# Designing a minibinder against a Weeksellaceae DUF2314 domain-containing protein

The target was a DUF2314 domain-containing protein from Weeksellaceae.

Target sequence: MDRIQRGEEPIIFSLSEDDKEMNSAIELANKTLIDFDEALKFSENENFALKIRYDINNKLEHIWAVNIEKIDDDYFGIIDNLPNSVIDIKLTDKVKIEKDKISDWMFSKKGKLLGGFTIRVIRNRMSQLEKEKFDKEFILSID

Starting binder: MPENKISFSEIYLDEDHEKMTEEEIEKYGNERMLELLKARKEHGIFGPEVHVIRDKNEISIFLVSREGDNIKVTYKGKKYTLEEFEELVKKQ

Predicted structure:
Amino acid sequence: MDRIQRGEEPIIFSLSEDDKEMNSAIELANKTLIDFDEALKFSENENFALKIRYDINNKLEHIWAVNIEKIDDDYFGIIDNLPNSVIDIKLTDKVKIEKDKISDWMFSKKGKLLGGFTIRVIRNRMSQLEKEKFDKEFILSID
Amino acid sequence: MPENKISFSEIYLDEDHEKMTEEEIEKYGNERMLELLKARKEHGIFGPEVHVIRDKNEISIFLVSREGDNIKVTYKGKKYTLEEFEELVKKQ
Repeated sequence: MDRIQRGEEPIIFSLSEDDKEMNSAIELANKTLIDFDEALKFSENENFALKIRYDINNKLEHIWAVNIEKIDDDYFGIIDNLPNSVIDIKLTDKVKIEKDKISDWMFSKKGKLLGGFTIRVIRNRMSQLEKEKFDKEFILSID
Repeated sequence: MPENKISFSEIYLDEDHEKMTEEEIEKYGNERMLELLKARKEHGIFGPEVHVIRDKNEISIFLVSREGDNIKVTYKGKKYTLEEFEELVKKQ
């Protein structure tokens, strides 16, 4: 008698390479990065951010950077998260962002979140009460 | 260069945190959030929202709002000043 394994549902940190939903969101962000690039050209779009993958000493971290600029083919941003690992990056550092290290992107247009594919994965894992609270405080509408 | 008004933060556990209880993980997350808020205040950064994500089917949500030049953090449905949140963290 074969049984389908289904009882393991702890919410695991998104750092795991086995997290299929998170990996699909990262892939979607990479495939759609051109939409981010085009959006940068319009002054009505705000809150541009890129999520950066750092893999140092077998520790994986994803860190958001804000105030994104694209100069020619190069991305630059201001680190907006506090790293846990031994990486030599601090809050408020201006960094160059390598295209192949981008794991998510977002911006807002008229109060609506665009992109933020990994944010959407995290939100979908919230309870209904947590989602309502998140949506009330996040101030951007998420479709 | 336009300044972002919205911030999103994630806290990742490594293998050392797999041995921690839920209470220890919550304490760790609160300590990291306090460290982040202090660093942002020191650098004059007043972001709108910060989130902490935890293992074991539980997500701790921290929401940061700006009231004038002051930072408020919402944690478990209650708003704290930075000083009040620091005292909460010290008592855990």

Every structure here, and every verdict on whether binding rose, fell or held, came from computation rather than measurement.

## The second helix and the N-terminal loop

The first mutant combined Y12W, L36A and R40F, and it ranked worse than its parent, the starting design. The binder's Tyr12 had rested against target Leu15 and His62, Leu36 against target Leu82 and Leu91, and Arg40 had formed a salt bridge with target Asp80. Phenylalanine cannot replace that charge, but the mutant could not be placed reliably, so the cause stayed open.

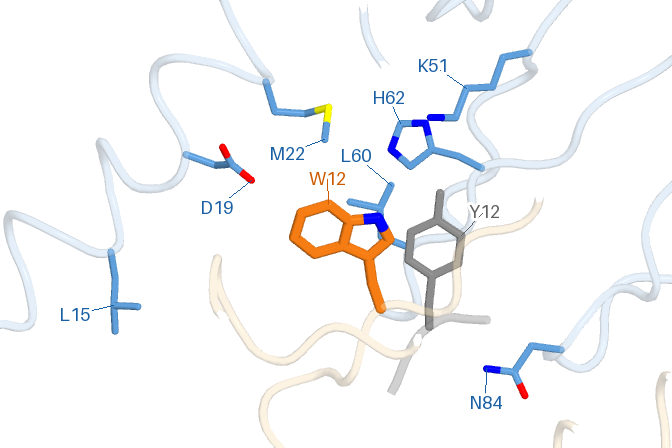
Y12W is shown near target Leu15, His62 and Asn84, with the old side chain gray, the new one orange and target residues blue. Dashes in these pictures mark polar contacts in a single prediction; the text goes by what most predictions agree on, which may be fewer bonds.

K5Y, S9N and L36F together ranked level with the parent. Tyr5 and Asn9 hydrogen-bonded to target Asp80 and Asn81, respectively, and Phe36 met target Asn81 and Leu82. However, the binder shifted and its Asn4 lost contacts, perhaps cancelling the gains.

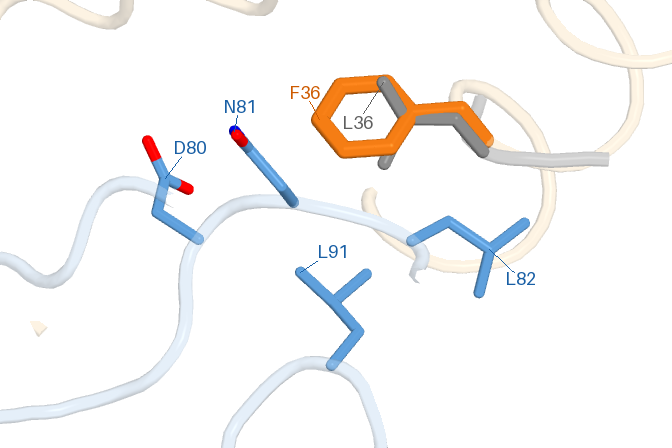
L36F is shown with target Asp80, Asn81, Leu82 and Leu91.

With M1E, K5W and R32F, predicted binding was essentially unchanged. Glu1 found no steady partner, while Trp5 lay on target Val66 and Ile78. Phe32 gave up arginine's hydrogen bonds but still covered target Leu82 and Asn84 in a shifted pose, suggesting that bulk could partly stand in for them.

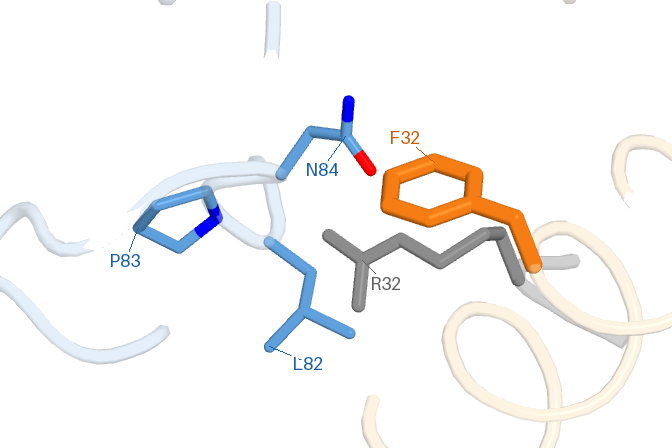
R32F is shown beside target Leu82, Pro83 and Asn84.

## The strands and their flanking contacts

I11L, R54Q and I59L were predicted to strengthen binding, and this mutant became the parent. Leu11, like isoleucine, only grazed target Asn84. On the third strand, Leu59 reached target Arg125, where Ile59 had made no lasting contact. Gln54 brushed the same arginine, so removing a nearby positive charge may also have helped.

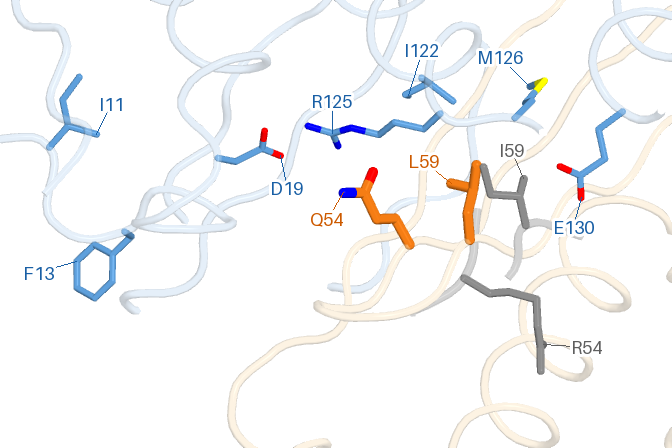
R54Q and I59L are shown near target Ile122, Arg125 and Met126.

The mutant carrying E3S, N4L and R32Q ranked far worse. Glu3 and Asn4 had hydrogen-bonded to target Asn67, Asn47 and Phe48, and Arg32 to the target's Leu82–Asn84 loop. The binder moved, leaving Ser3 near target Asp80, Leu4 on target Met106 and Gln32 bonded to target Lys59. Releasing both regions at once probably allowed the slide.

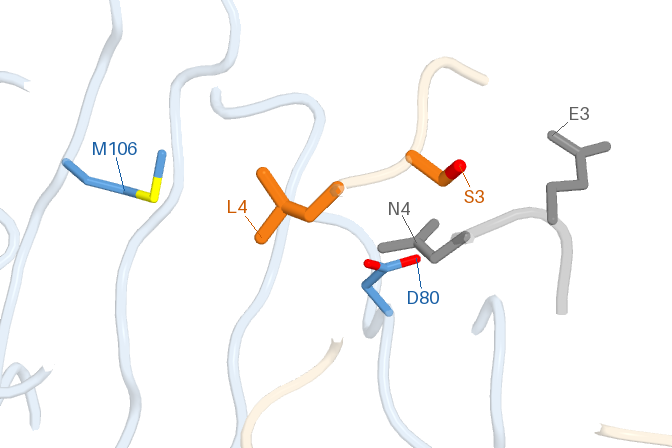
N4L and E3S are shown with target Asp80 and Met106, the old binder laid onto the new pose.

Pairing I6P with S9D was predicted to weaken binding sharply. Ile6 had sat against target Phe138, Ile139 and Leu140, and Ser9 against target Asn81. No dependable pose emerged. Proline restricts the backbone, and aspartate adds a negative charge near target Asp80, so either was a plausible cause.

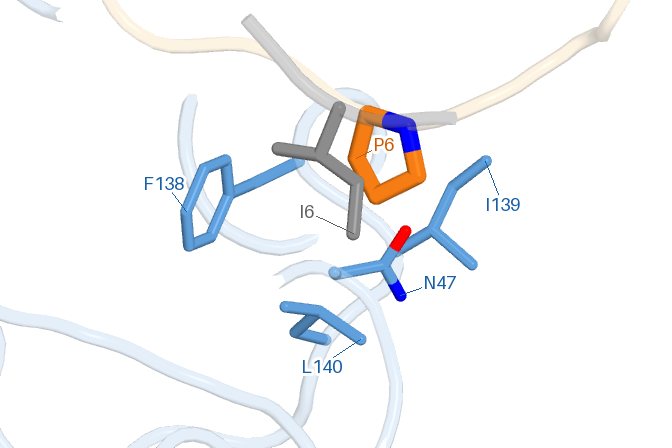
I6P is shown with target Asn47, Phe138, Ile139 and Leu140.

Y12L with V64W also ranked far worse. Leu12 made a backbone hydrogen bond to target Asn84 but lost tyrosine's contact with target Leu15, and Trp64 had no steady partner. The pose shifted, separating binder Leu59 from target Arg125.

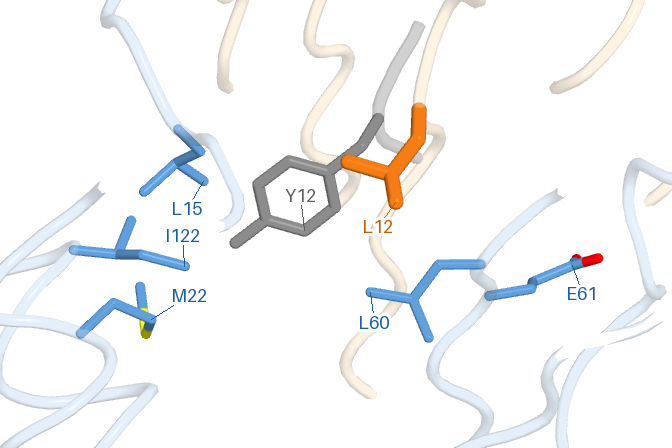
Y12L is shown near target Leu15, Met22 and Leu60.

Combining P2I, H43K and V64W left the ranking about where it was. Ile2 added target Ile78 to proline's contact with Val66, Lys43 stayed on target Thr92 as histidine had, and Trp64 again went unused. Since V64W was tolerated here, losing the binder's Tyr12 became the likelier explanation for the preceding drop.

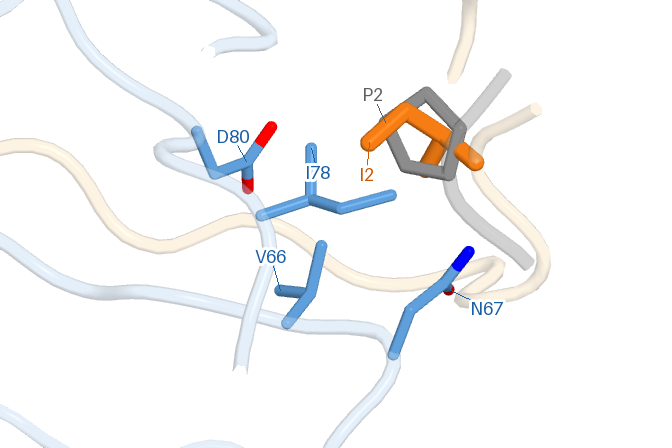
P2I is shown beside target Val66, Asn67 and Ile78.

## The loops and the first strand

K5Q and I45L ranked better, and both were carried forward. Gln5 lay against target Val66, replacing Lys5's backbone bond to target Asn47. Leu45 settled on target Leu91, which isoleucine had only skimmed, perhaps because leucine branches farther from the backbone. The binder's Asn4 lost its hydrogen bonds, so these appeared dispensable.

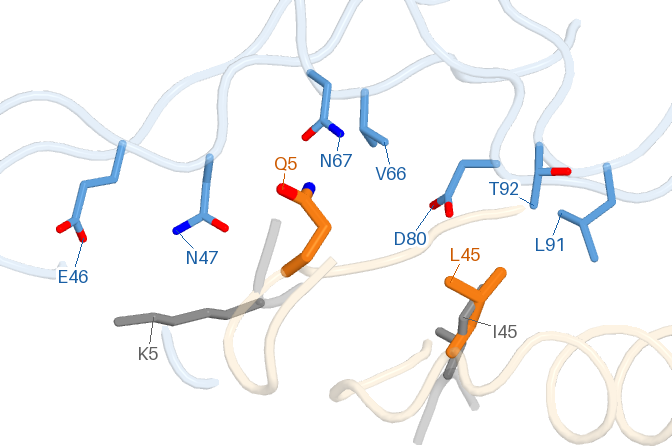
K5Q and I45L are shown with target Asn47, Val66, Leu91 and Thr92.

I6V and S9Q were predicted to weaken binding. Val6 kept target Phe138 and Leu140 while adding Asn47 and Ile139, and Gln9 added a hydrogen bond to the backbone of target Leu82. Those gains did not explain the result, although the pose shifted and binder Phe8 left target Trp64.

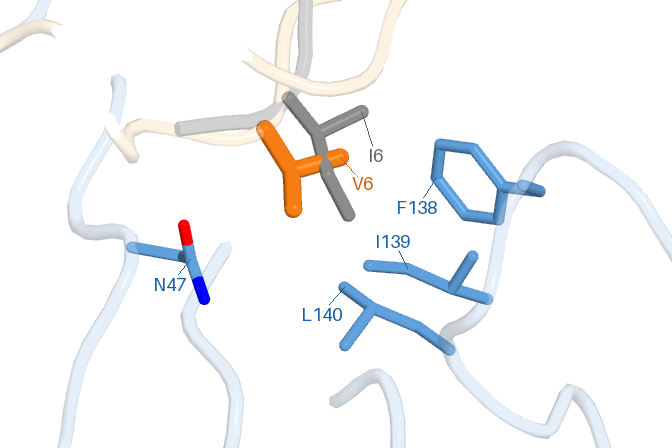
I6V is shown with target Asn47, Phe138, Ile139 and Leu140.

A large fall in rank followed Q5L and F8I. Leu5 kept target Val66 and added Asn47. Phe8 had occupied a hydrophobic pocket among target Trp64, Ile119 and Phe134, whereas Ile8 reached only Ile119 and Phe138. The smaller, branched side chain probably filled that space poorly.

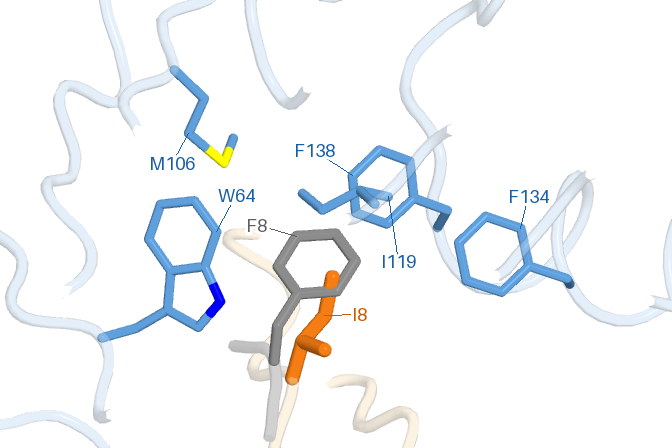
F8I is shown among target Trp64, Ile119, Phe134 and Phe138.

R32V together with P48A was predicted to weaken binding greatly. Ala48 preserved proline's contact with target Ile139, but Val32 lost arginine's hold on target Asn84. The binder shifted, and its Glu35 left target Leu82. Given the earlier tolerance of phenylalanine, position 32 seemed to need a large side chain.

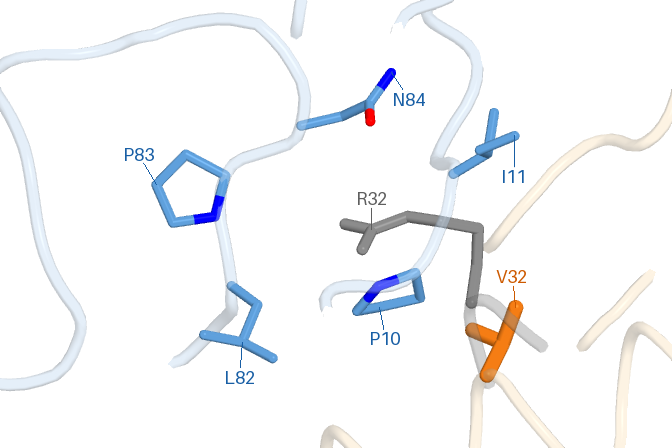
R32V is shown near target Leu82, Pro83 and Asn84.

The E10W and A39R mutant ranked worse. Trp10 kept target Ile122 and added Met22, while Arg39 touched target Leu82 more fully than alanine had. The extra contact apparently did not repay the loss of Glu10's salt bridge with target Lys51.

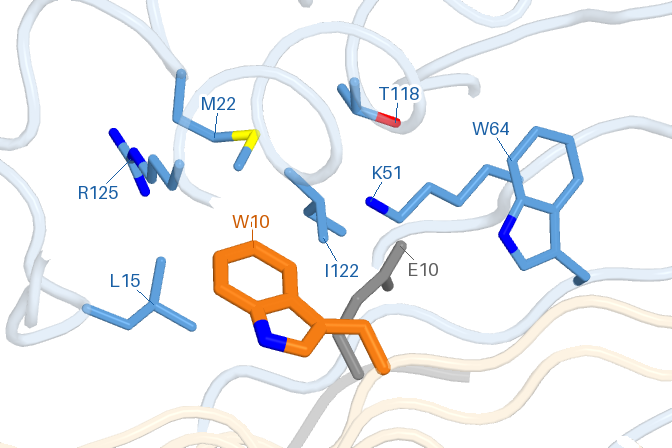
E10W is shown with target Met22, Lys51 and Ile122.

S7T, F8Y and P48Y left the design ranked far below the parent. Thr7 still bonded to target Asp80, and Tyr48 still met target Ile139. Tyr8 stayed in the pocket but lost its backbone bond to target Asn81, and the binder's second and third strands lost contacts as the pose moved. Burying a hydroxyl may have been costly, though no edit was isolated.

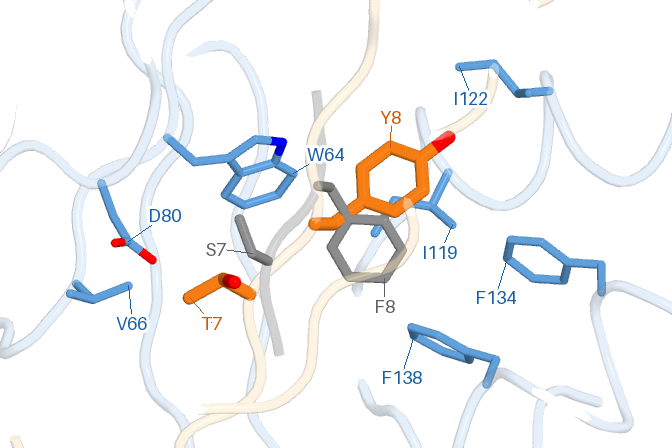
F8Y and S7T are shown with target Trp64, Asp80, Ile119 and Phe134.

## The faces of the helix and sheet

With E35I, L36F and L59F, binding was predicted to weaken. Ile35 stayed on target Leu82, Phe36 added target Leu91, and Phe59 stayed on target Arg125. However, binder Val52 and Leu63 lost target Ile122 and Phe134, respectively, hinting that extra bulk had eased the sheet away.

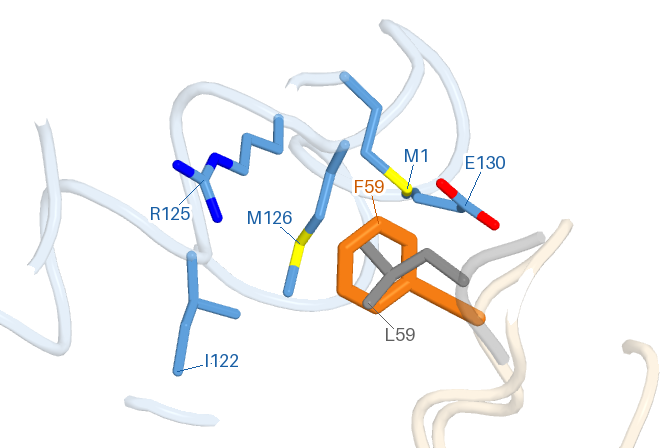
L59F is shown near target Ile122, Arg125 and Met126.

I6P, L36N and L63F ranked better, giving a new parent. Pro6 added target Ile139 to Phe138 and Leu140. Asn36 largely withdrew from target Leu82, which binder Ala39 now met. Phe63 kept leucine's partners, target Lys133, Phe134 and Glu137, possibly covering them more fully. Proline's acceptance here cast suspicion on S9D in the earlier pairing, although the parents differed.

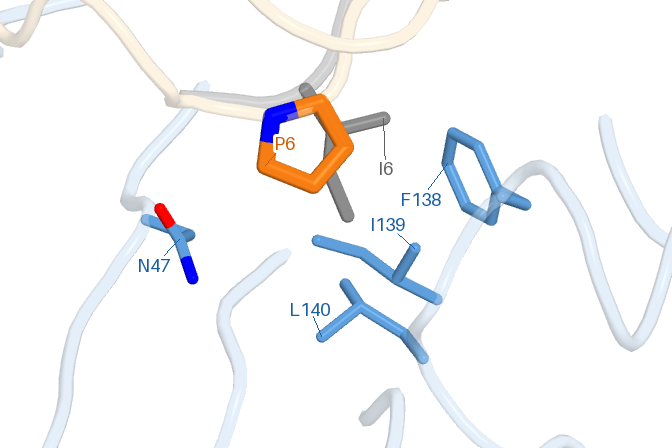
I6P is shown against target Phe138, Ile139 and Leu140.

S7Q, L11I and L45M were predicted to weaken binding substantially. Gln7 retained serine's hydrogen bond to target Asp80, and Met45 kept target Leu91 while adding Asp80. Ile11 drew back from target Asn84, and the binder's Tyr28 and Glu35 lost their holds on the same target loop. That loosening may have contributed, but the contacts hardly explained so large a drop.

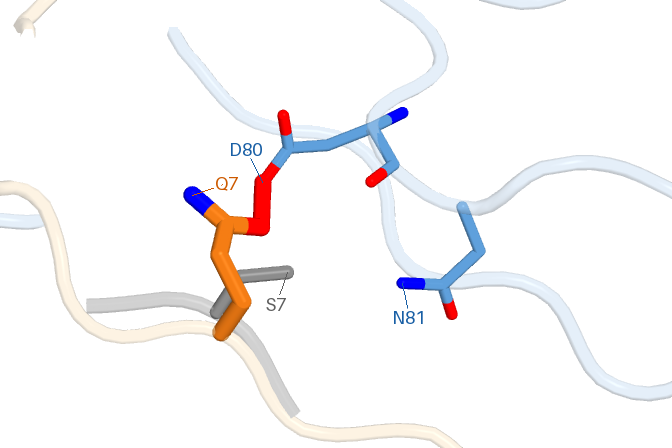
S7Q is shown beside target Asp80 and Asn81.

## What this target wants from a binder

The best design carried K5Q, I6P, I11L, L36N, I45L, R54Q, I59L and L63F. It ranked far better than the start, and its interface was modelled with confidence.

Final binder: MPENQPSFSELYLDEDHEKMTEEEIEKYGNERMLENLKARKEHGLFGPEVHVIQDKNELSIFFVSREGDNIKVTYKGKKYTLEEFEELVKKQ

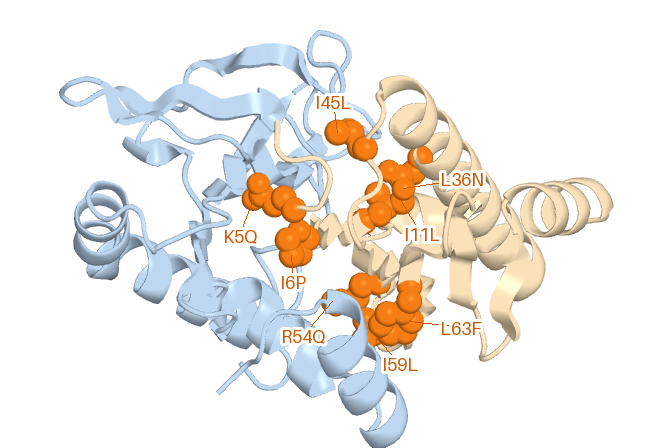
The whole final complex is shown with the target pale blue, the binder pale orange and side chains that differ from the start as orange spheres.

The predictions favored a hydrophobic center, with binder Phe8 among target Ile119, Ile122, Phe134 and Phe138, and binder Pro6 against target residues 138–140. On the binder's sheet, they favored neutral Gln54 and Leu59 beside target Arg125, and Phe63 over target Lys133, Phe134 and Glu137. In its loops, Gln5 suited target Asn47 and Val66, and Leu45 suited target Leu91.

Around that center, the favored designs kept polar partners: binder Ser7 and Arg40 for target Asp80, Glu10 for target Lys51, Asp14 and Asp16 for target Lys59, and Tyr28 and a long Arg32 for target Asn84.

The predictions argued against replacing binder Phe8 or Tyr12, shortening residue 32, putting aspartate at position 9, or trading salt bridges for bulk. Because edits always came in groups, these preferences remained inferences, and added contacts often failed to improve the ranking when established ones were lost.